# Designing a minibinder against a Pseudonocardiaceae tail terminator

The target was a tail terminator protein from Pseudonocardiaceae, possibly just one domain of it. The site spanned a sheet face and neighboring loops and helices, mixing hydrophobic and charged side chains.

Target sequence: MPYVDGLVLHLLRAALPTTVTVETELSDPLRRMPYVFADVVGGDEPLPAHLGLPLVDVESYTRGPKRHGADLAEAVRTALYTAWADQVVTPFGHLASFRTVSYPRALRLTGQPAEIHHYTGTYALGVRPPRA

The 80-residue starting binder, which was the first lead: MSELARAVRSGEKPAEEYMWRLFKLAGSNKRVLREIRRVKRREARRARARGDDDEDGEVEIKATREDALRIIRLIREAEQ

A model of the two together, with the target as the first chain:
């Protein structure tokens, strides 16, 4: 489902501030904060070329107050929900369904500086590829 | 990187305490980043199973020494 990366990337970049880096391949996130990474980590494709049911994990990294990290993570969740609710169509398709599997949660690696915040959320999306 | 590998091997400091530095050193190295993410996902799932998801505190990801040494090996392979 390579169109899913394009769809998620488009939806998040359209909804989030331009100061936020959004990628579907994790690359040097700590030098590029605020940073959002979306990864297809599972799911099903019951109707190839017509309907995919990817499970998408979205990670975010911010520097500053923890509240700003939480707000960015929730903005990601809201962007996906709104794109589904408004039936937003992109060159990469659209969302047929949206469900939060795991609400955004803070994670910390041992040794991580106090001012850096990392959130992760997981979303089950129904996706339809673009049509000509 | 050689200094960090030597410190971990000598037992000077637990390798798992260096996980943040290893993440910084990973940069754009996909193999290293994937392994770090694997550890993070495993520990986050374990925290949810214990019911820690409802606290406002952060979930601290604690890698094993073997996780850290495996990540160090991947970084060294990319260097030489």
């Amino acid at each position: 489902m390579p169109y899913v990366d394009g769809l998620v990337l488009h939806l998040l970049r359209a909804a989030l501030p331009t100061t936020v880096t959004v990628e579907t391949e994790l690359s040097d996130p700590l030098r590029r904060m605020p940073y959002v990474f979306a990864d297809v980590v599972g799911g099903d494709e019951p109707l190839p070329a017509h309907l995919g049911l990817p499970l998408v994990d979205v990670e975010s990294y911010t520097r500053g107050p923890k509240r700003h990290g939480a707000d960015l993570a929730e903005a990601v969740r809201t962007a996906l929900y709104t794109a589904w609710a408004d039936q937003v169509v992109t060159p990469f398709g659209h969302l047929a369904s949206f469900r939060t599997v795991s609400y955004p949660r803070a994670l910390r690696l041992t040794g991580q500086p106090a001012e850096i915040h990392h959130y992760t959320g997981t979303y089950a999306l129904g996706v339809r590829p673009p049509r000509a | 990187m050689s200094e960090l590998a030597r410190a971990v091997r000598s037992g000077e400091k637990p390798a798992e305490e260096y996980m943040w530095r290893l993440f910084k050193l990973a940069g754009s190295n996909k193999r290293v980043l994937r392994e770090i993410r694997r550890v993070k996902r495993r520990e986050a799932r374990r925290a949810r199973a214990r019911g820690d998801d409802d606290e406002d505190g952060e979930v601290e990801i604690k890698a094993t020494r073997e996780d850290a040494l495996r990540i160090i090996r991947l970084i060294r392979e990319a260097e030489q």

All structures and binding effects here were computed, and none was measured in an experiment.

## The helices and their edges

The first step changed binder arginine 76 to alanine, at a helix 4 position with no steady target contact. The binder bearing it was predicted to perform like the current lead. Alanine made no contact either, which probably explained the tie.

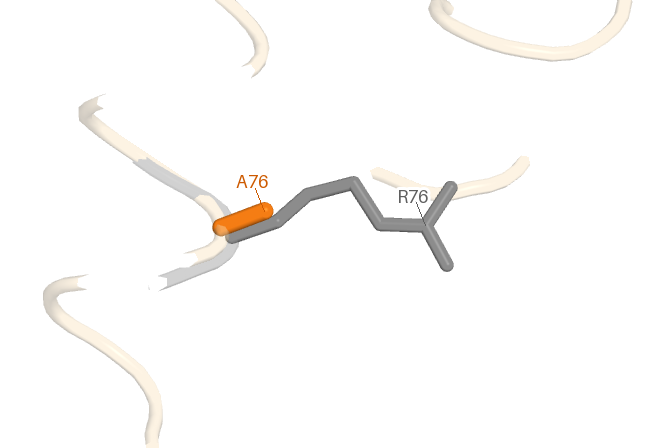
Arginine 76 to alanine, with no target residue close enough to draw; close-ups show old side chains in gray, new ones in orange and target residues in blue. Dashes in these pictures mark polar contacts in a single prediction; the text follows the consensus of the predictions, so the two can differ.

Next came lysine 30 to leucine in helix 3, where the lysine had formed a salt bridge with target Glu25. This variant seemed, in the model, to bind about as strongly as the current lead. Leucine rested against Glu25 instead, suggesting that the charge pair was dispensable.

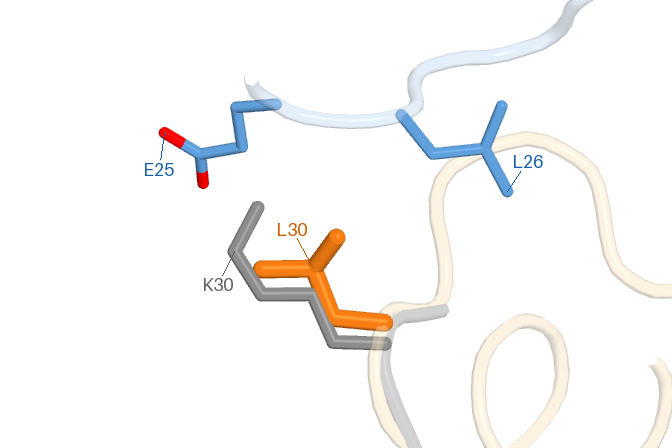
Lysine 30 to leucine, beside target Glu25 and Leu26.

## The binder's loop and helix 2

One step combined glutamate 58 to arginine, glutamate 60 to glutamine and isoleucine 61 to phenylalanine. The old loop residues had, respectively, paired with target Arg108, hydrogen-bonded to Thr110 and lain along Leu107 to Leu109. Together the substitutions severely impaired predicted binding. No reliable pose emerged, so the cause remained open.

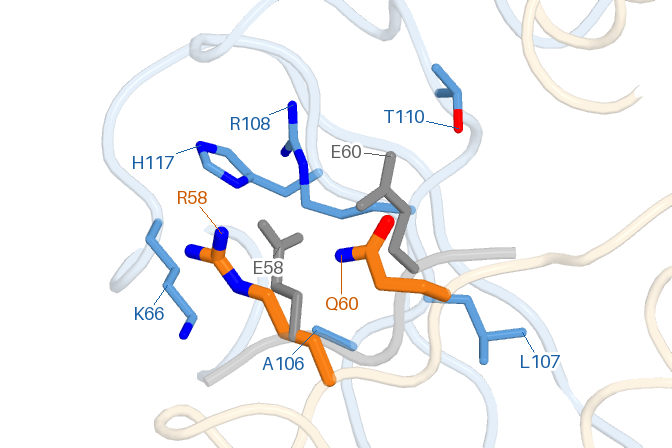
Glutamate 58 to arginine and glutamate 60 to glutamine, near target Lys66, Arg108 and Thr110.

Glutamate 16 to lysine then came with glutamate 58 to methionine and valine 59 to phenylalanine. Binder Glu16 had only grazed target Thr110, Glu58 had paired with Arg108, and Val59 had packed against Arg105 and Leu107. The result was a loss of predicted affinity. Phe59 kept its backbone hydrogen bonds but lost the packing on target Arg105, and Met58 could form no salt bridge. Phenylalanine may have been too bulky, though it was not tested alone.

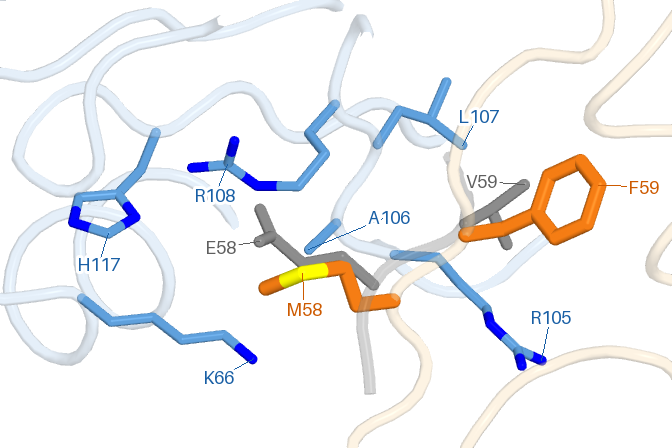
Valine 59 to phenylalanine and glutamate 58 to methionine, along target Arg105 to Arg108.

Tryptophan 20 to isoleucine altered a helix 2 residue nestled among target Leu30, Leu109, Gly111, Gln112, Pro113 and Ile116, with a backbone hydrogen bond to Thr110. Predicted binding dropped sharply. Isoleucine reached only Leu109, so hydrophobicity without the broad indole ring was apparently not enough.

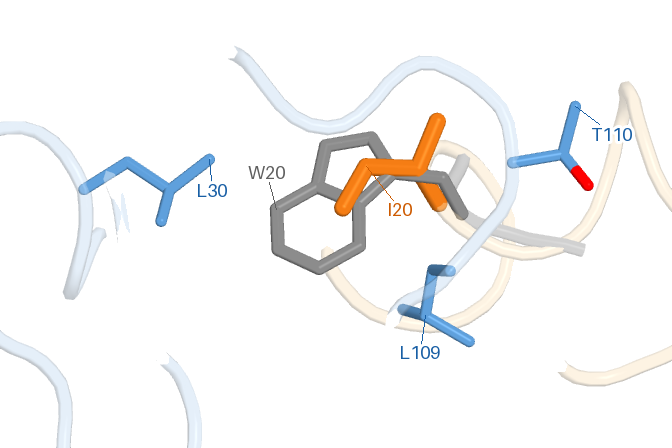
Tryptophan 20 to isoleucine, with the old binder overlaid on the new pose, near target Leu30, Leu109 and Thr110.

Methionine 19 to arginine, arginine 41 to isoleucine and aspartate 53 to tyrosine went in together. Binder Met19 had brushed target Leu109 and Thr110, Arg41 had touched Val41 and paired with Asp57, and Asp53 had paired with Arg105. Judged against the current lead, predicted binding was greatly diminished. The model found no convincing pose, leaving no contacts to interpret.

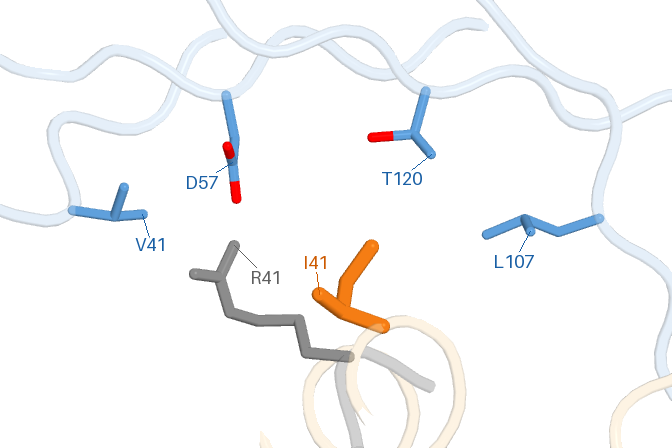
Arginine 41 to isoleucine, near target Val41, Asp57 and Leu107.

Glutamate 58 to methionine was then tried alone, replacing a residue that had packed on target Ala106 and Arg108 and formed a salt bridge with the latter. This binder was predicted to match the current lead. Methionine kept the packing, so the salt bridge looked optional. The earlier loss with Met58 therefore more likely involved binder Lys16 or Phe59.

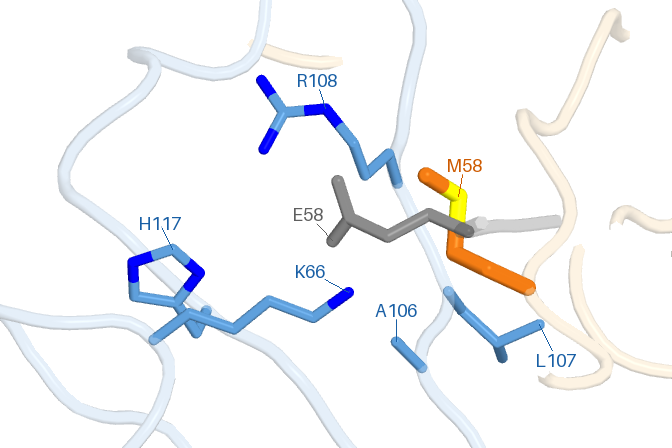
Glutamate 58 to methionine, near target Lys66, Ala106 and Arg108.

## Charged positions around the rim

Glutamate 17 to glycine, lysine 30 to arginine and aspartate 52 to histidine shared a step. Binder Glu17 had skimmed target Thr110, Lys30 had paired with Glu25, and Asp52 had lacked a steady partner. The variant was expected to bind about as strongly as the current lead. Arginine preserved the salt bridge and the other positions stayed marginal, so little changed at the interface.

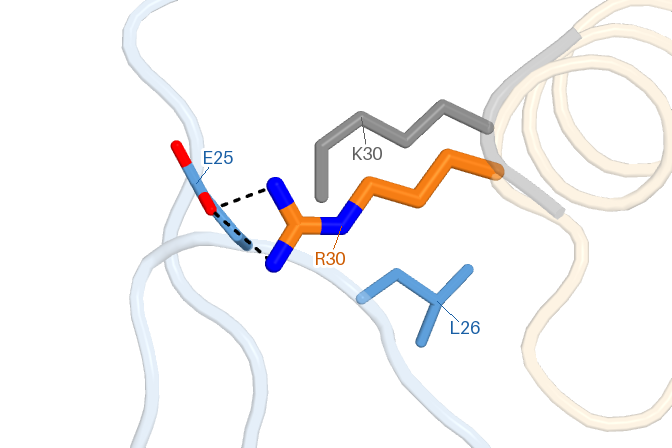
Lysine 30 to arginine, beside target Glu25 and Leu26.

Glutamate 58 to phenylalanine revisited the residue lying against target Ala106 and Arg108. It impaired predicted binding. The ring touched both residues without a salt bridge, just as the tolerated methionine had, so the contacts did not explain the difference. A rigid aromatic may have fitted less comfortably than a flexible chain.

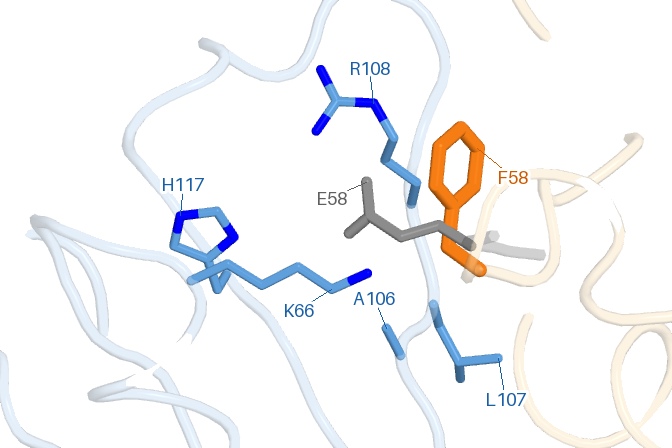
Glutamate 58 to phenylalanine, near target Lys66, Ala106 and Arg108.

Aspartate 53 to tyrosine, this time alone, replaced the loop residue paired with target Arg105. Predicted affinity was on a par with the current lead. Tyrosine packed against Arg105, perhaps offsetting the lost charge pair. That shifted suspicion for the earlier triple substitution toward binder Arg19 or Ile41.

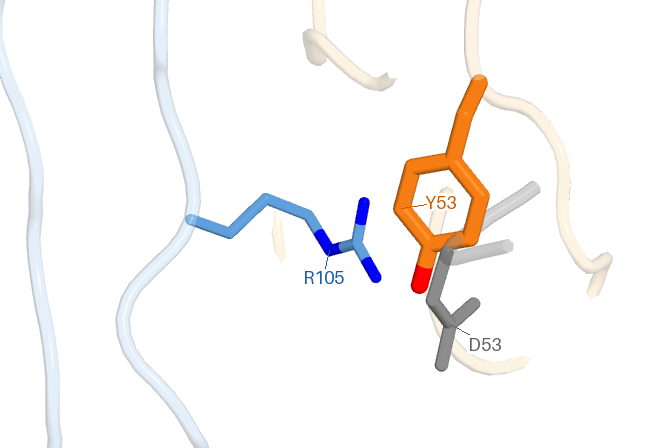
Aspartate 53 to tyrosine, with the old binder overlaid on the new pose, beside target Arg105.

Arginine 41 to serine accompanied glutamate 58 to lysine and glutamate 60 to alanine. The old residues had made polar contacts with target Asp57, Arg108 and Thr110, respectively. Modelled binding fell. Ser41 had no steady partner, Ala60 scarcely reached the target, and binder Lys40 lost its salt bridge to target Glu59. Binder Lys58 sat against target Lys66 and Arg108, where repulsion was plausible, but no single cause was isolated.

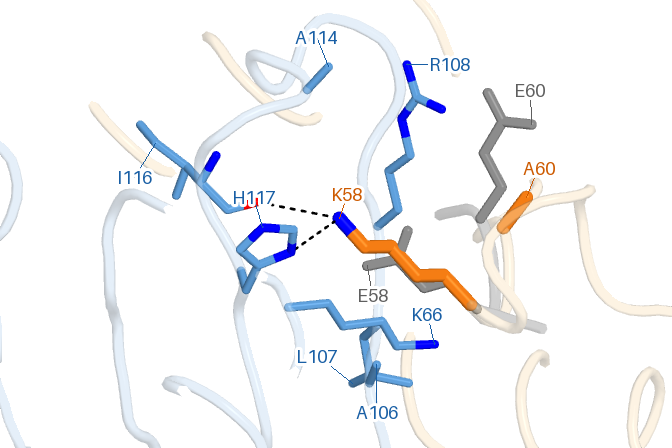
Glutamate 58 to lysine and glutamate 60 to alanine, near target Lys66, Ala106 and Arg108.

## Side chains along the target strand

Isoleucine 61 to methionine changed a loop residue that had packed along target Leu107, Arg108 and Leu109, with backbone hydrogen bonds to Arg108 and Thr110. Compared with the current lead, it diminished predicted binding. Methionine retained only the Leu109 packing and the Arg108 backbone bond. Isoleucine's branched shape, which favors an extended backbone, probably fitted this strand better.

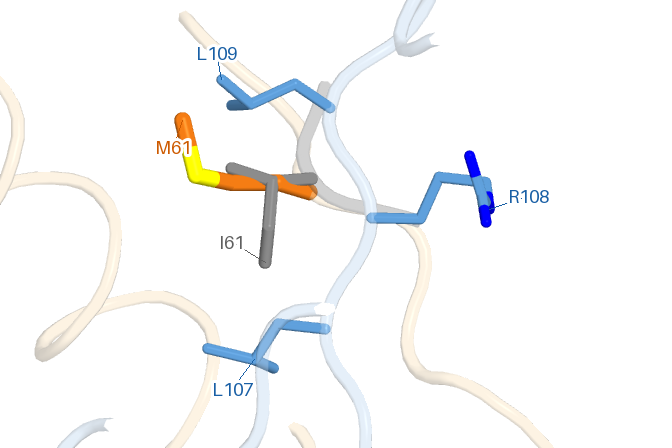
Isoleucine 61 to methionine, against target Leu107, Arg108 and Leu109.

Valine 59 to isoleucine enlarged a residue that had packed on target Arg105 and Leu107 and made backbone hydrogen bonds with Ala106 and Arg108. The binder bearing it performed like the current lead in the prediction. All those contacts survived, presumably because isoleucine shared valine's branching.

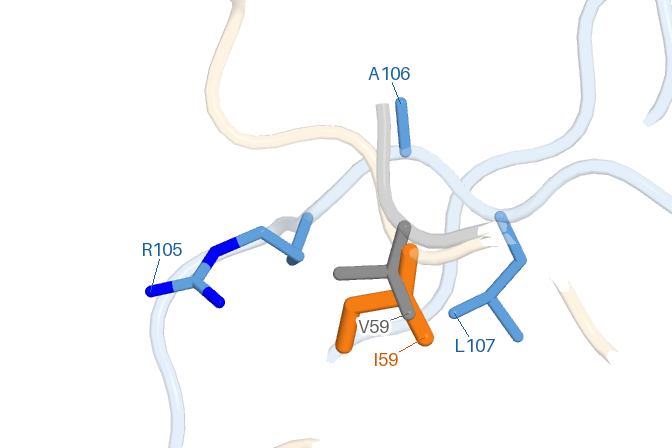
Valine 59 to isoleucine, against target Arg105, Ala106 and Leu107.

## The helical face over the target's sheet and loops

Methionine 19 to arginine returned alongside arginine 37 to tyrosine and glutamate 60 to glutamine. Binder Arg37, in helix 3, had packed on target Leu26 and Phe37 and paired with Asp39 and Glu59. Binder Met19 had grazed target Leu109, and Glu60 had bonded to Thr110. The variant appeared to bind far less strongly than the current lead in the model, which gave no dependable pose. Both designs carrying Arg19 had now lost their pose, though each had other substitutions too.

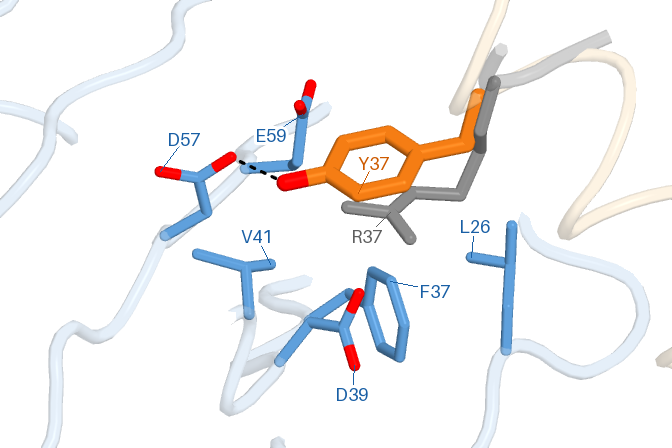
Arginine 37 to tyrosine, near target Leu26, Phe37, Asp39 and Glu59.

Tryptophan 20 to aspartate put a charge where the ring had lain between target Leu30 and the stretch from Leu109 to Ile116. It badly impaired predicted binding. Aspartate touched only Gly111 and Gln112, and binder Lys40 lost its bonds to target Glu59 and Tyr61. As with isoleucine, a smaller side chain seemed unable to fill the space.

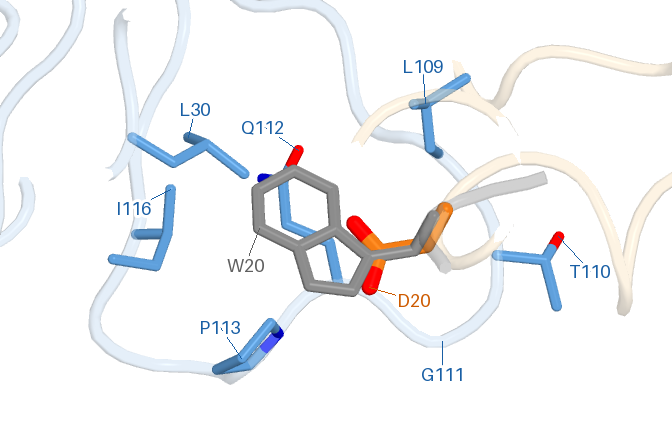
Tryptophan 20 to aspartate, among target Leu30, Leu109, Gly111, Gln112, Pro113 and Ile116.

Glutamate 17 to tyrosine, arginine 37 to asparagine and isoleucine 61 to glutamate were combined. The old residues had, respectively, grazed target Thr110, spanned Leu26, Phe37, Asp39 and Glu59, and lined Leu107 to Leu109. A large loss of predicted affinity followed. Tyr17 stayed peripheral, Asn37 hardly reached the target, and Glu61 kept only the contacts methionine had. Lost hydrophobic packing at binder positions 37 and 61 was a plausible cause, though their shares could not be separated.

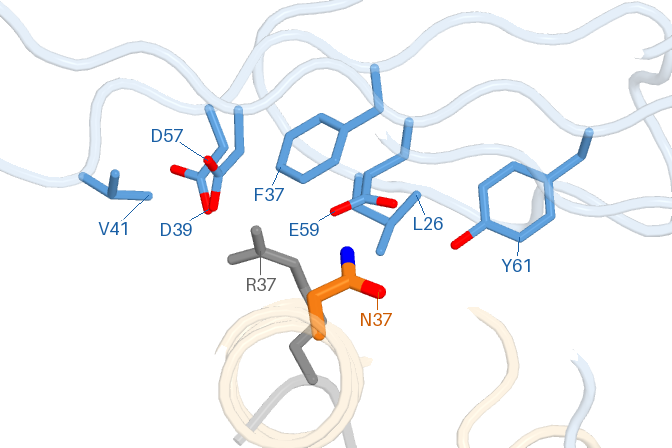
Arginine 37 to asparagine, near target Leu26, Phe37, Glu59 and Tyr61.

Arginine 37 to glutamate reversed the charge that had paired with target Asp39 and Glu59. Predicted binding rose, and this design became the current lead. Glutamate still packed on target Leu26 and Phe37, although it sat near the like-charged Glu59. Binder Arg41 picked up a salt bridge to that target glutamate, and binder Arg48 bonded to the target's Ala106 backbone. These rearrangements may have outweighed the repulsion, a result hard to foresee from charge alone.

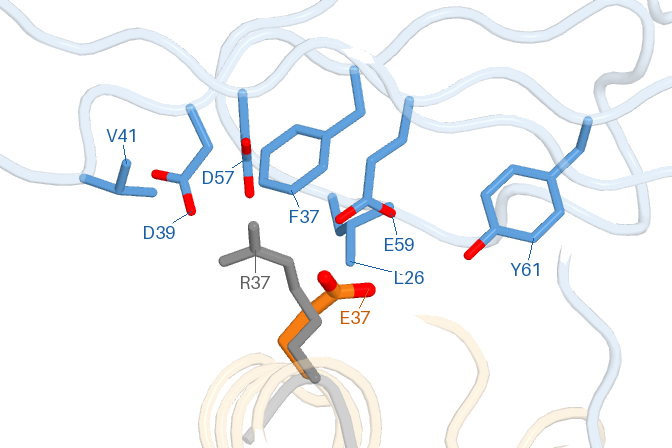
Arginine 37 to glutamate, near target Leu26, Phe37, Asp39 and Glu59.

With Glu37 carried forward, the next step added phenylalanine 23 to leucine, lysine 24 to glutamine and lysine 40 to tyrosine. Binder Phe23 had packed on target Pro29, Leu30, Tyr61 and Leu109, and Lys24 on Leu30. Binder Lys40 had made polar bonds to target Glu59, Tyr61 and His118 while touching Leu107 and Leu109. Judged against the current lead, the trio improved predicted binding and was kept.

Tyr40 gave up the polar bonds but packed on target Leu107, Leu109 and His118. Leu23 held on to target Leu30 and Leu109, Gln24 barely reached Leu30, and binder Met19 settled onto Leu109. The smaller leucine may have made room for tyrosine on this hydrophobic patch, but none of the three was tested separately.

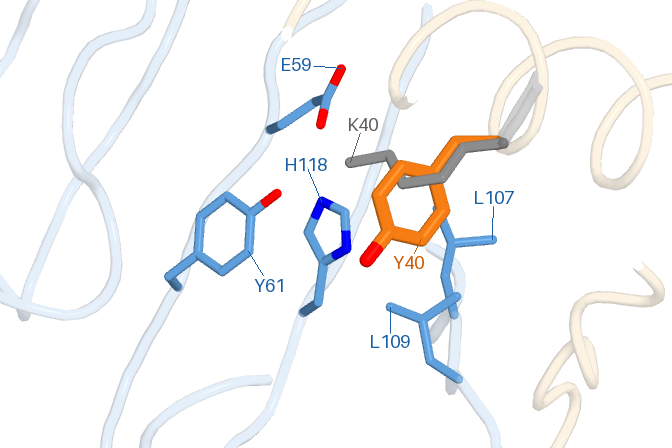
Lysine 40 to tyrosine, near target Glu59, Tyr61, Leu107, Leu109 and His118.

## What the target wanted

The best design carried Leu23, Gln24, Glu37 and Tyr40. It was predicted to bind far better than the start, with a confidently modelled interface.

Its sequence: MSELARAVRSGEKPAEEYMWRLLQLAGSNKRVLREIERVYRREARRARARGDDDEDGEVEIKATREDALRIIRLIREAEQ

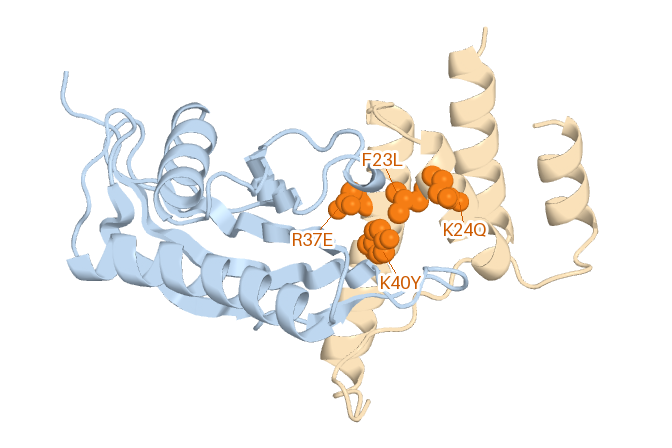
The whole final complex, with the target in pale blue, the binder in pale orange and side chains that differ from the start as orange spheres.

The predictions favored tryptophan at binder position 20, filling the space between target Leu30 and the loop around Pro113. They also favored branched hydrophobics along the target's Arg105 to Leu109 stretch: valine or isoleucine at 59 and isoleucine at 61, with their backbone hydrogen bonds intact. Binder Met19, Leu23 and Tyr40 worked as a group around target Leu109.

On the acidic patch, the preferred arrangement was glutamate at 37, touching target Leu26, with binder Arg41 pairing with Asp39, Asp57 and Glu59. The salt bridges from binder positions 30, 53 and 58 were individually expendable.

The clearest things to avoid were smaller residues at 20, methionine at 61 and phenylalanine at 58. Arginine at 19, positive charge at 58, phenylalanine at 59 and the loss of Arg41 were also disfavored, but only in combination with other substitutions.